Designing a minibinder against the FAD-binding domain of CarAd

The target is the FAD-binding FR-type domain of the ferredoxin--NAD(P)(+) reductase CarAd from Metapseudomonas resinovorans: ISRMEAEVVEVRALTHDLLSVRLRTDGPANFLPGQFCLVEAEQLPGVVRAYSMANLKNPEGIWEFYIKRVPTGRFSPWLFENRKEGARLFLTGPMGTSFFR

The starting design is a helical minibinder of 93 residues: DKADKVAKKFMERMREYAQDIKNNPELKKLDKEFRKLRDQLRKETDPKKMKEIREKAEKILFKIHKKLGGKYPEVLEAFINELVYPEEEKLKQ

This is the structural model for those sequences.
Amino acid sequence: ISRMEAEVVEVRALTHDLLSVRLRTDGPANFLPGQFCLVEAEQLPGVVRAYSMANLKNPEGIWEFYIKRVPTGRFSPWLFENRKEGARLFLTGPMGTSFFR
Amino acid sequence: DKADKVAKKFMERMREYAQDIKNNPELKKLDKEFRKLRDQLRKETDPKKMKEIREKAEKILFKIHKKLGGKYPEVLEAFINELVYPEEEKLKQ
Repeated sequence: ISRMEAEVVEVRALTHDLLSVRLRTDGPANFLPGQFCLVEAEQLPGVVRAYSMANLKNPEGIWEFYIKRVPTGRFSPWLFENRKEGARLFLTGPMGTSFFR
Repeated sequence: DKADKVAKKFMERMREYAQDIKNNPELKKLDKEFRKLRDQLRKETDPKKMKEIREKAEKILFKIHKKLGGKYPEVLEAFINELVYPEEEKLKQ
């Protein structure tokens, strides 16, 4: 597994409480269906959250996540309020063969 | 390395959560109910029924979270996000 710097390249609101967030890394996005990454933001030190990839592996380095807002959470409310292209996040992974067995 | 440390810490937290569930009969029952609903959601194709099942499963997750004193917010967010269903994918098109 690797820890990768990623840039937000697209954010789409799928519903009022669900985002599609696409991140880009320098290298290819190599993962298998059902895998997840741990996601961090510098603005939220110590906060680490798991999200499964919503897209398929690709040479362009695109990692897509569906992120549900959890009102009492720390990461998802922050992301909804600070979502923008060019924002930087860190991805650790890919991990797992089945996220929650 | 940094990746290994982040991953090991997260997995340790997941194991602690599982142990706390195992040690509490009320939490074991709630966890079993959550997993049953999650399995039902994976088989359901009607968006209205999917929404209903997801909302019921979410309520159970919040109840578990509160009974654990809010100790595992990362687990709550991870399980909530696992319940995202195919209807949202259709909005991408």

The site combines a largely nonpolar patch, formed by target L38, V48, A50 and M95, with a basic stretch around target R49 and K68. The binder meets it mainly with helices 1 and 4. Every structure and every effect on binding described here is inferred by computation, and none is observed experimentally. Mutations always refer to the binder, and each mutant is compared with the parent, the best design up to that point.

1. What does E74K/L76Y do? Both positions are in helix 4, where E74 rests against target R49 and L76 grazes V70 and T72. Prediction: the mutant ranks far worse, and the starting design remains the parent. No reliable binding pose emerges. A lysine beside the target's arginine may be repelled, though the bulky tyrosine could also be responsible.

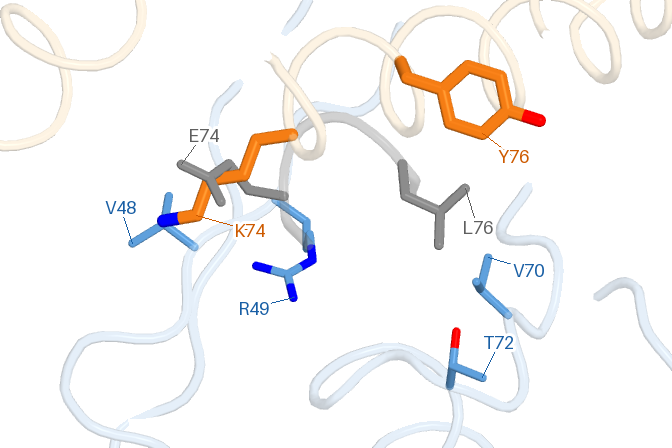
E74K/L76Y near target V48, R49, V70 and T72, with old side chains in gray, new ones in orange and target residues in blue. Each close-up shows one of several predicted models, with close polar atoms joined by dashes; the text goes by what most predictions agree on, which may be fewer bonds.

2. How does N81Q/E82N fare? In helix 4, N81 lies against target Y51 and hydrogen-bonds to the backbone of Y66 and K68, while E82 just reaches target F100. Prediction: it ranks better and becomes the parent. Q81 keeps the Y51 contact and the bond to K68, and also packs against K68. N82 settles on target F100, and binder M11 and M14 gain target F99, although some contacts around target K68, V70 and S76 lapse. A longer amide at 81 or a neutral residue beside the aromatic ring could explain the gain.

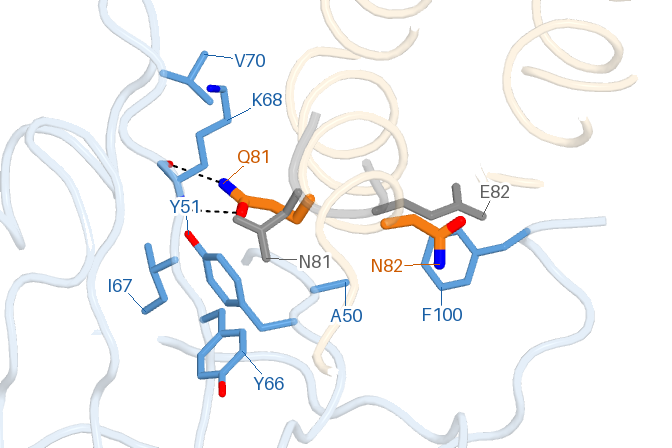
N81Q/E82N with target Y51, Y66, K68 and F100.

3. What follows from R35G/Q81K? R35, in helix 2, hydrogen-bonds to the backbone of target R101, and Q81 engages target Y51 and K68. Prediction: the pair strongly destabilizes the complex and is dropped. The binder has no dependable placement. Lysine probably brings an unwelcome charge toward target K68, and glycine both removes a hydrogen-bonding side chain and may loosen its helix.

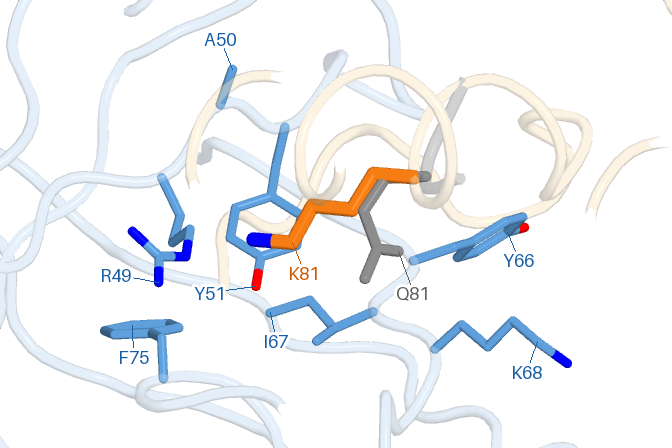
Q81K, overlaid on the parent's pose, near target Y51, Y66 and K68.

4. What is the effect of E58N/E74K? E58, in helix 3, forms a salt bridge with target K68, and E74 lies against target R49. Prediction: this mutant ranks far below the parent, which stays. Its pose is too uncertain to read. Both mutations remove negative charge facing basic target residues, a plausible cause, but their shares cannot be separated.

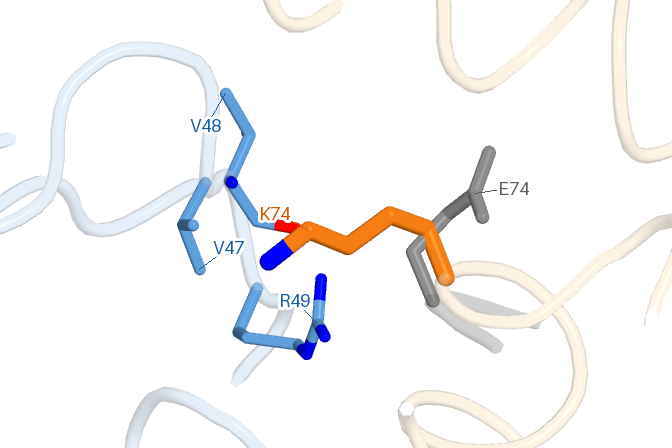
E74K, overlaid on the parent's pose, beside target V47, V48 and R49.

5. Where does A7S/V84I rank? A7, in helix 1, touches target M95, and V84, in helix 4, sits against target L18, Y66 and K68. Prediction: it ranks about level with the parent, which is retained. S7 still meets M95, but I84 has no lasting target contact, and the bridge from binder E58 to target K68 disappears. New hydrogen bonds from binder R38 and N82 to the target backbone may offset these losses.

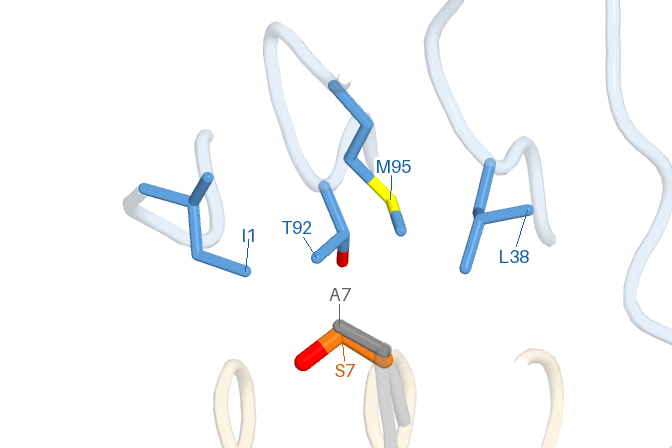
A7S with target I1, L38, T92 and M95.

6. What happens with M11K/F79M? M11, in helix 1, covers target M95 and F99, while F79, in helix 4, meets target F100. Prediction: the mutations destabilize the complex and are not kept. K11 retains only M95, and M79 makes no consistent contact. Losing nonpolar packing on the target's phenylalanines is the likely cost.

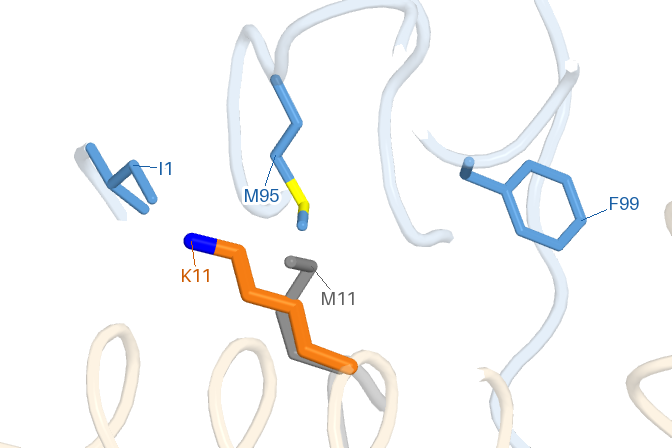
M11K with target I1, M95 and F99.

7. How does A3G/P73E compare? A3, early in helix 1, packs against target S2 and R3, and P73, in helix 4, only brushes target R49. Prediction: the pair stabilizes the complex, and this mutant is the new parent. E73 lies along R49 and forms salt bridges with target R49 and R74. G3 makes only faint contact, while binder D4, R38 and R42 gain hydrogen bonds to the target backbone. Charge pairing is an attractive explanation, though glycine may also let helix 1 settle differently.

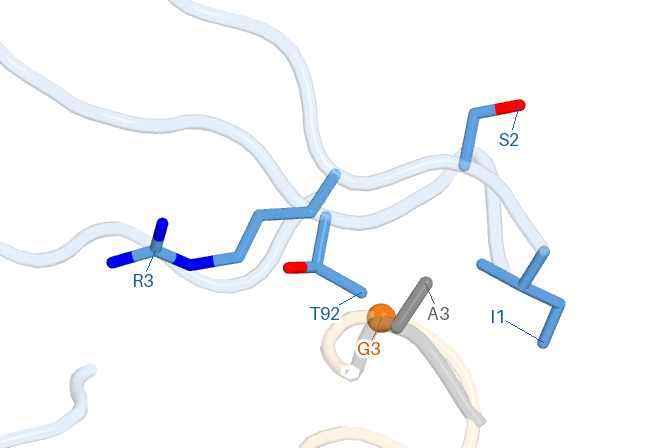
A3G with target I1, S2, R3 and T92.

8. What does G3N/E73D change? G3 skims target I1, S2, R3 and T92, and E73 bridges to target R49 and R74. Prediction: the mutant ranks worse, so the parent stands. D73 keeps the charge but loses the salt bridges, suggesting that aspartate is too short. Asparagine may also crowd helix 1, since binder K2 loses target R3 and D4 loses its bond to target I1.

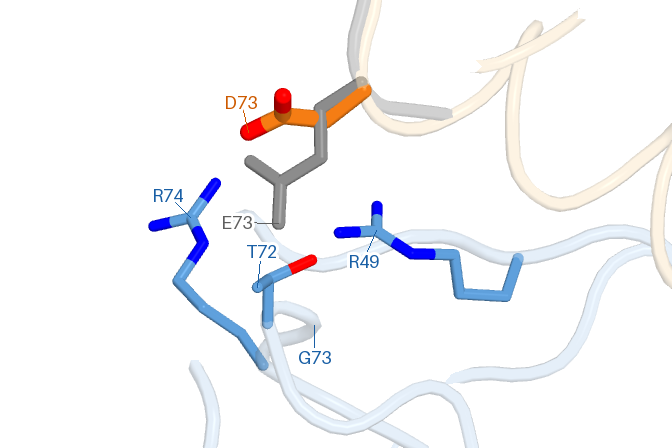
E73D with target R49, T72, G73 and R74.

9. How does the complex respond to E73F/E74A? E73 pairs with target R49 and R74, whereas E74 now only grazes target V48 and R49. Prediction: it is greatly destabilized, and both glutamates stay. F73 rests on target G73, and A74 remains marginal. The ring's packing apparently cannot make up for removing both negative charges beside the arginines.

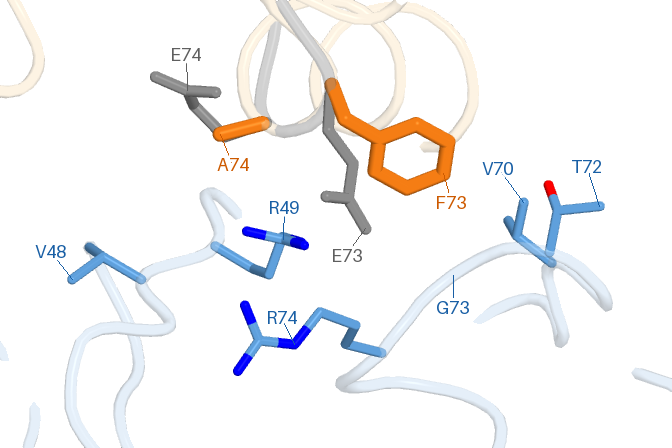
E73F/E74A near target V48, R49, G73 and R74.

10. What comes of E73A/L91N? E73 holds the salt bridges to target R49 and R74, while L91, in the final loop, has no regular target contact. Prediction: it ranks below the parent and is set aside. A73 scarcely reaches R49, and N91 stays off the interface. The missing bridges are the simplest explanation, though an indirect effect of L91N remains possible.

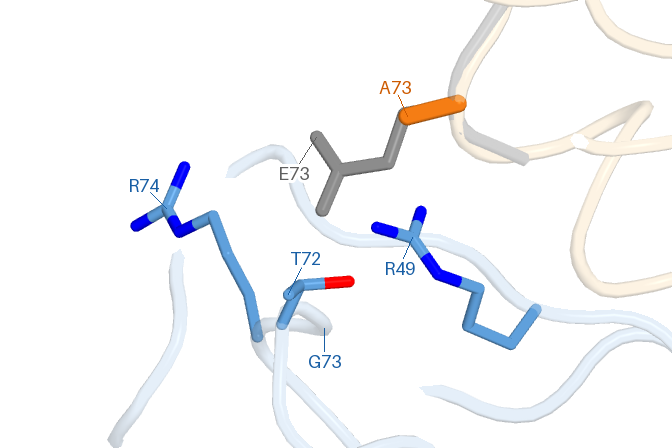
E73A with target R49, T72, G73 and R74.

11. How does G3N/F10L rank? In helix 1, G3 lies lightly against the target's first residues, and F10 packs on target F36, L38 and A50. Prediction: far worse, leaving the parent in place. No trustworthy pose is found. Leucine may underfill the nonpolar patch, but G3N also appears in mutant 8 and may share the blame.

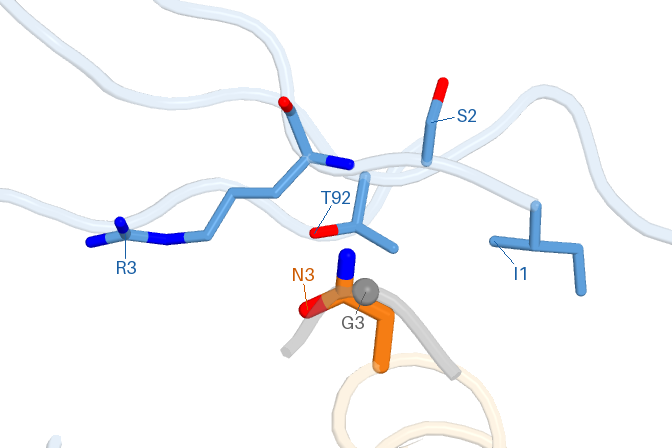
G3N with target I1, S2, R3 and T92.

12. What is the result of A7E/F10Y? A7 touches target M95, and F10 occupies the patch at target F36, L38 and A50. Prediction: the complex is destabilized, and neither mutation is carried forward. E7 reaches target I1 as well as M95, but Y10 loses F36, and binder R38 and R42 lose their bonds to the target backbone. A hydroxyl or a carboxylate may fit poorly in these nonpolar surroundings.

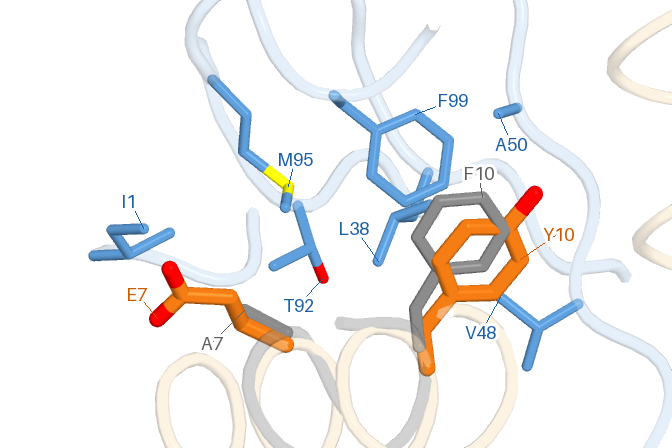
A7E/F10Y with target I1, L38, A50 and M95.

13. What does E73K/I80E bring? E73 pairs with target R49 and R74, and I80, also in helix 4, packs on target V70. Prediction: the mutant falls far down the ranking and is discarded. K73 trades the salt bridges for a hydrogen bond to the backbone of target T72, while E80 hardly touches K68 or V70. Charge reversal beside the arginines and lost nonpolar packing probably both hurt.

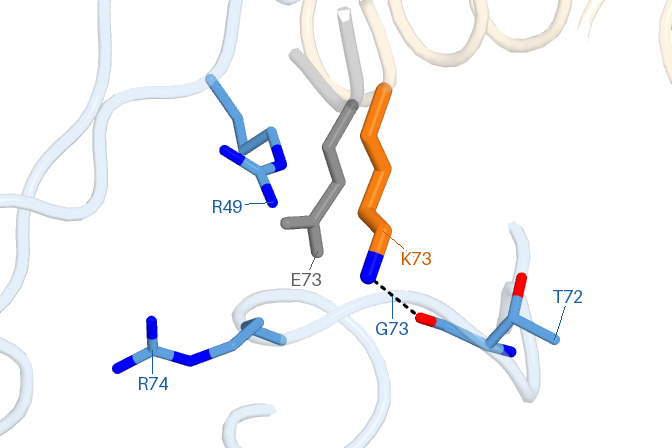
E73K with target R49, T72, G73 and R74.

14. How does E77P/L91F perform? E77, in helix 4, packs on target R49 and V70 and forms a salt bridge with R49, while L91 has no persistent target contact. Prediction: the pair severely destabilizes the complex, so the parent is unchanged. The modelled pose is unreliable. Proline is the likelier culprit, because it removes the charge and tends to disrupt a helix.

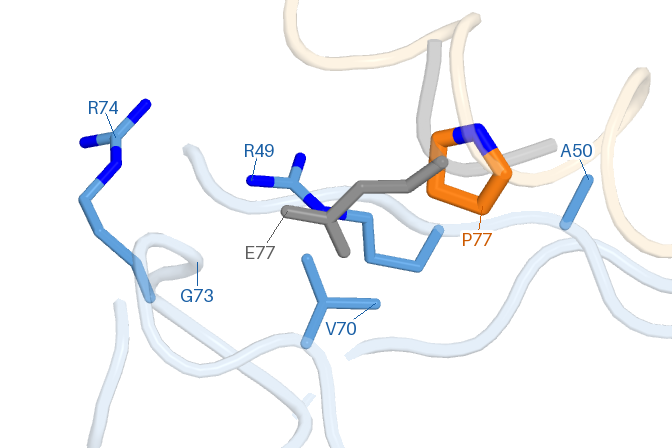
E77P, overlaid on the parent's pose, near target R49, V70 and R74.

15. What happens with E74W/A78G? In helix 4, E74 brushes target V48 and R49, and A78 packs against target F100. Prediction: it ranks much worse and is not adopted. W74 lies on R49, but G78 loses F100. Binder E77 gains contacts, while V6 loses target V48, M11 loses F99 and Q81 loses its bond to K68. These scattered changes suggest that the bulky ring or the flexible glycine shifts the binder.

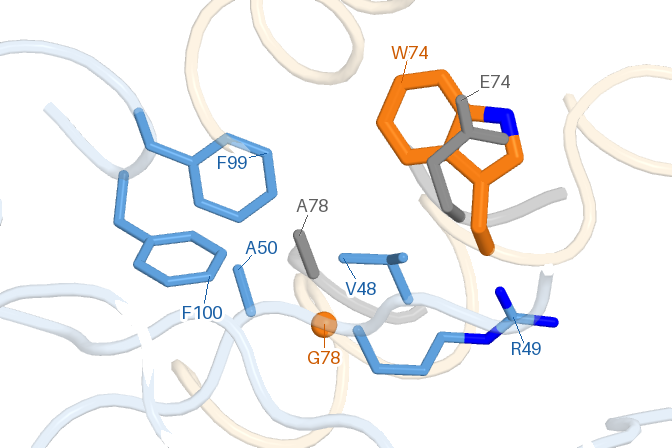
E74W/A78G with target V48, R49, A50 and F100.

16. Where does D1F/E77L stand? D1, at the binder's tip, grazes target I1, and E77 packs on target R49 and V70 while bridging to R49. Prediction: it ranks worse, and the parent is kept. F1 remains peripheral. L77 preserves the packing but not the salt bridge, and binder I80 loses target V70. A new bridge from binder D39 to target R101 seems insufficient to compensate.

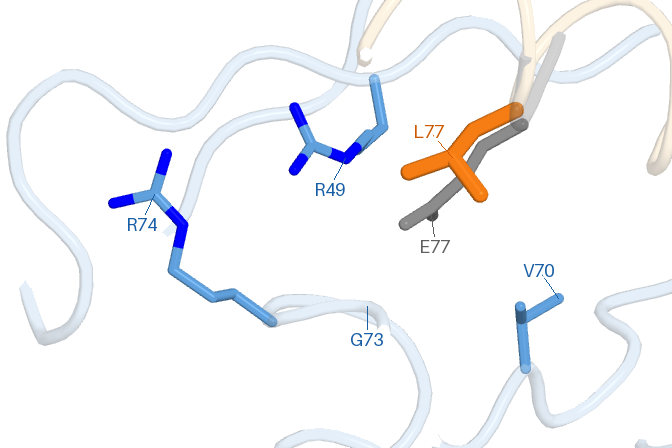
E77L with target R49, V70, G73 and R74.

The best design is mutant 7, which carries A3G/P73E/N81Q/E82N, ranks far better than the start and has a confidently predicted interface: DKGDKVAKKFMERMREYAQDIKNNPELKKLDKEFRKLRDQLRKETDPKKMKEIREKAEKILFKIHKKLGGKYEEVLEAFIQNLVYPEEEKLKQ

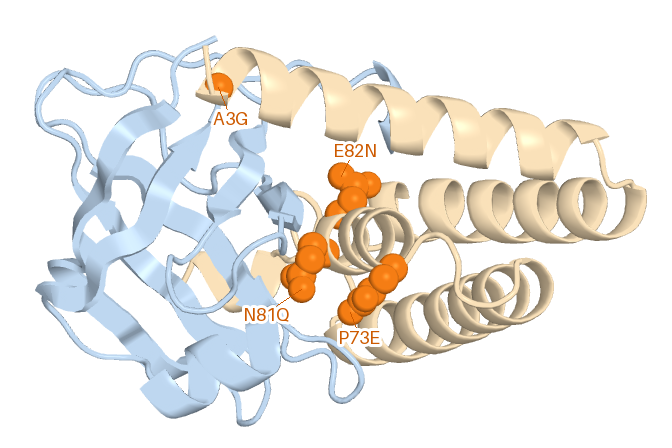
The whole final complex, with the target in pale blue, the binder in pale orange and side chains that differ from the start as orange spheres.

What does this target want from a binder? Since the mutations come in pairs, preferences at single positions are inferences. Against target R49 and R74, the predictions favor an acidic helix 4, with glutamate at binder 73 for both charge and reach, and at 77 for its bridge to R49. Glutamate at 74 also looks worth keeping despite its light contact, as every mutant replacing it ranks far worse. Near target Y51 and K68, they favor glutamine at binder 81, accompanied by asparagine at 82 against target F100.

The rest of the modelled interface relies largely on nonpolar fit: binder F10 on target F36, L38 and A50, M11 on M95 and F99, A78 and F79 on F100, and I80 on V70. A small residue appears to suit binder position 3, while 7 and 84 tolerate the modest changes tried. The predictions argue against lysine facing the target's basic residues, charges at binder 11 and 80, and proline or glycine in the middle of helix 4.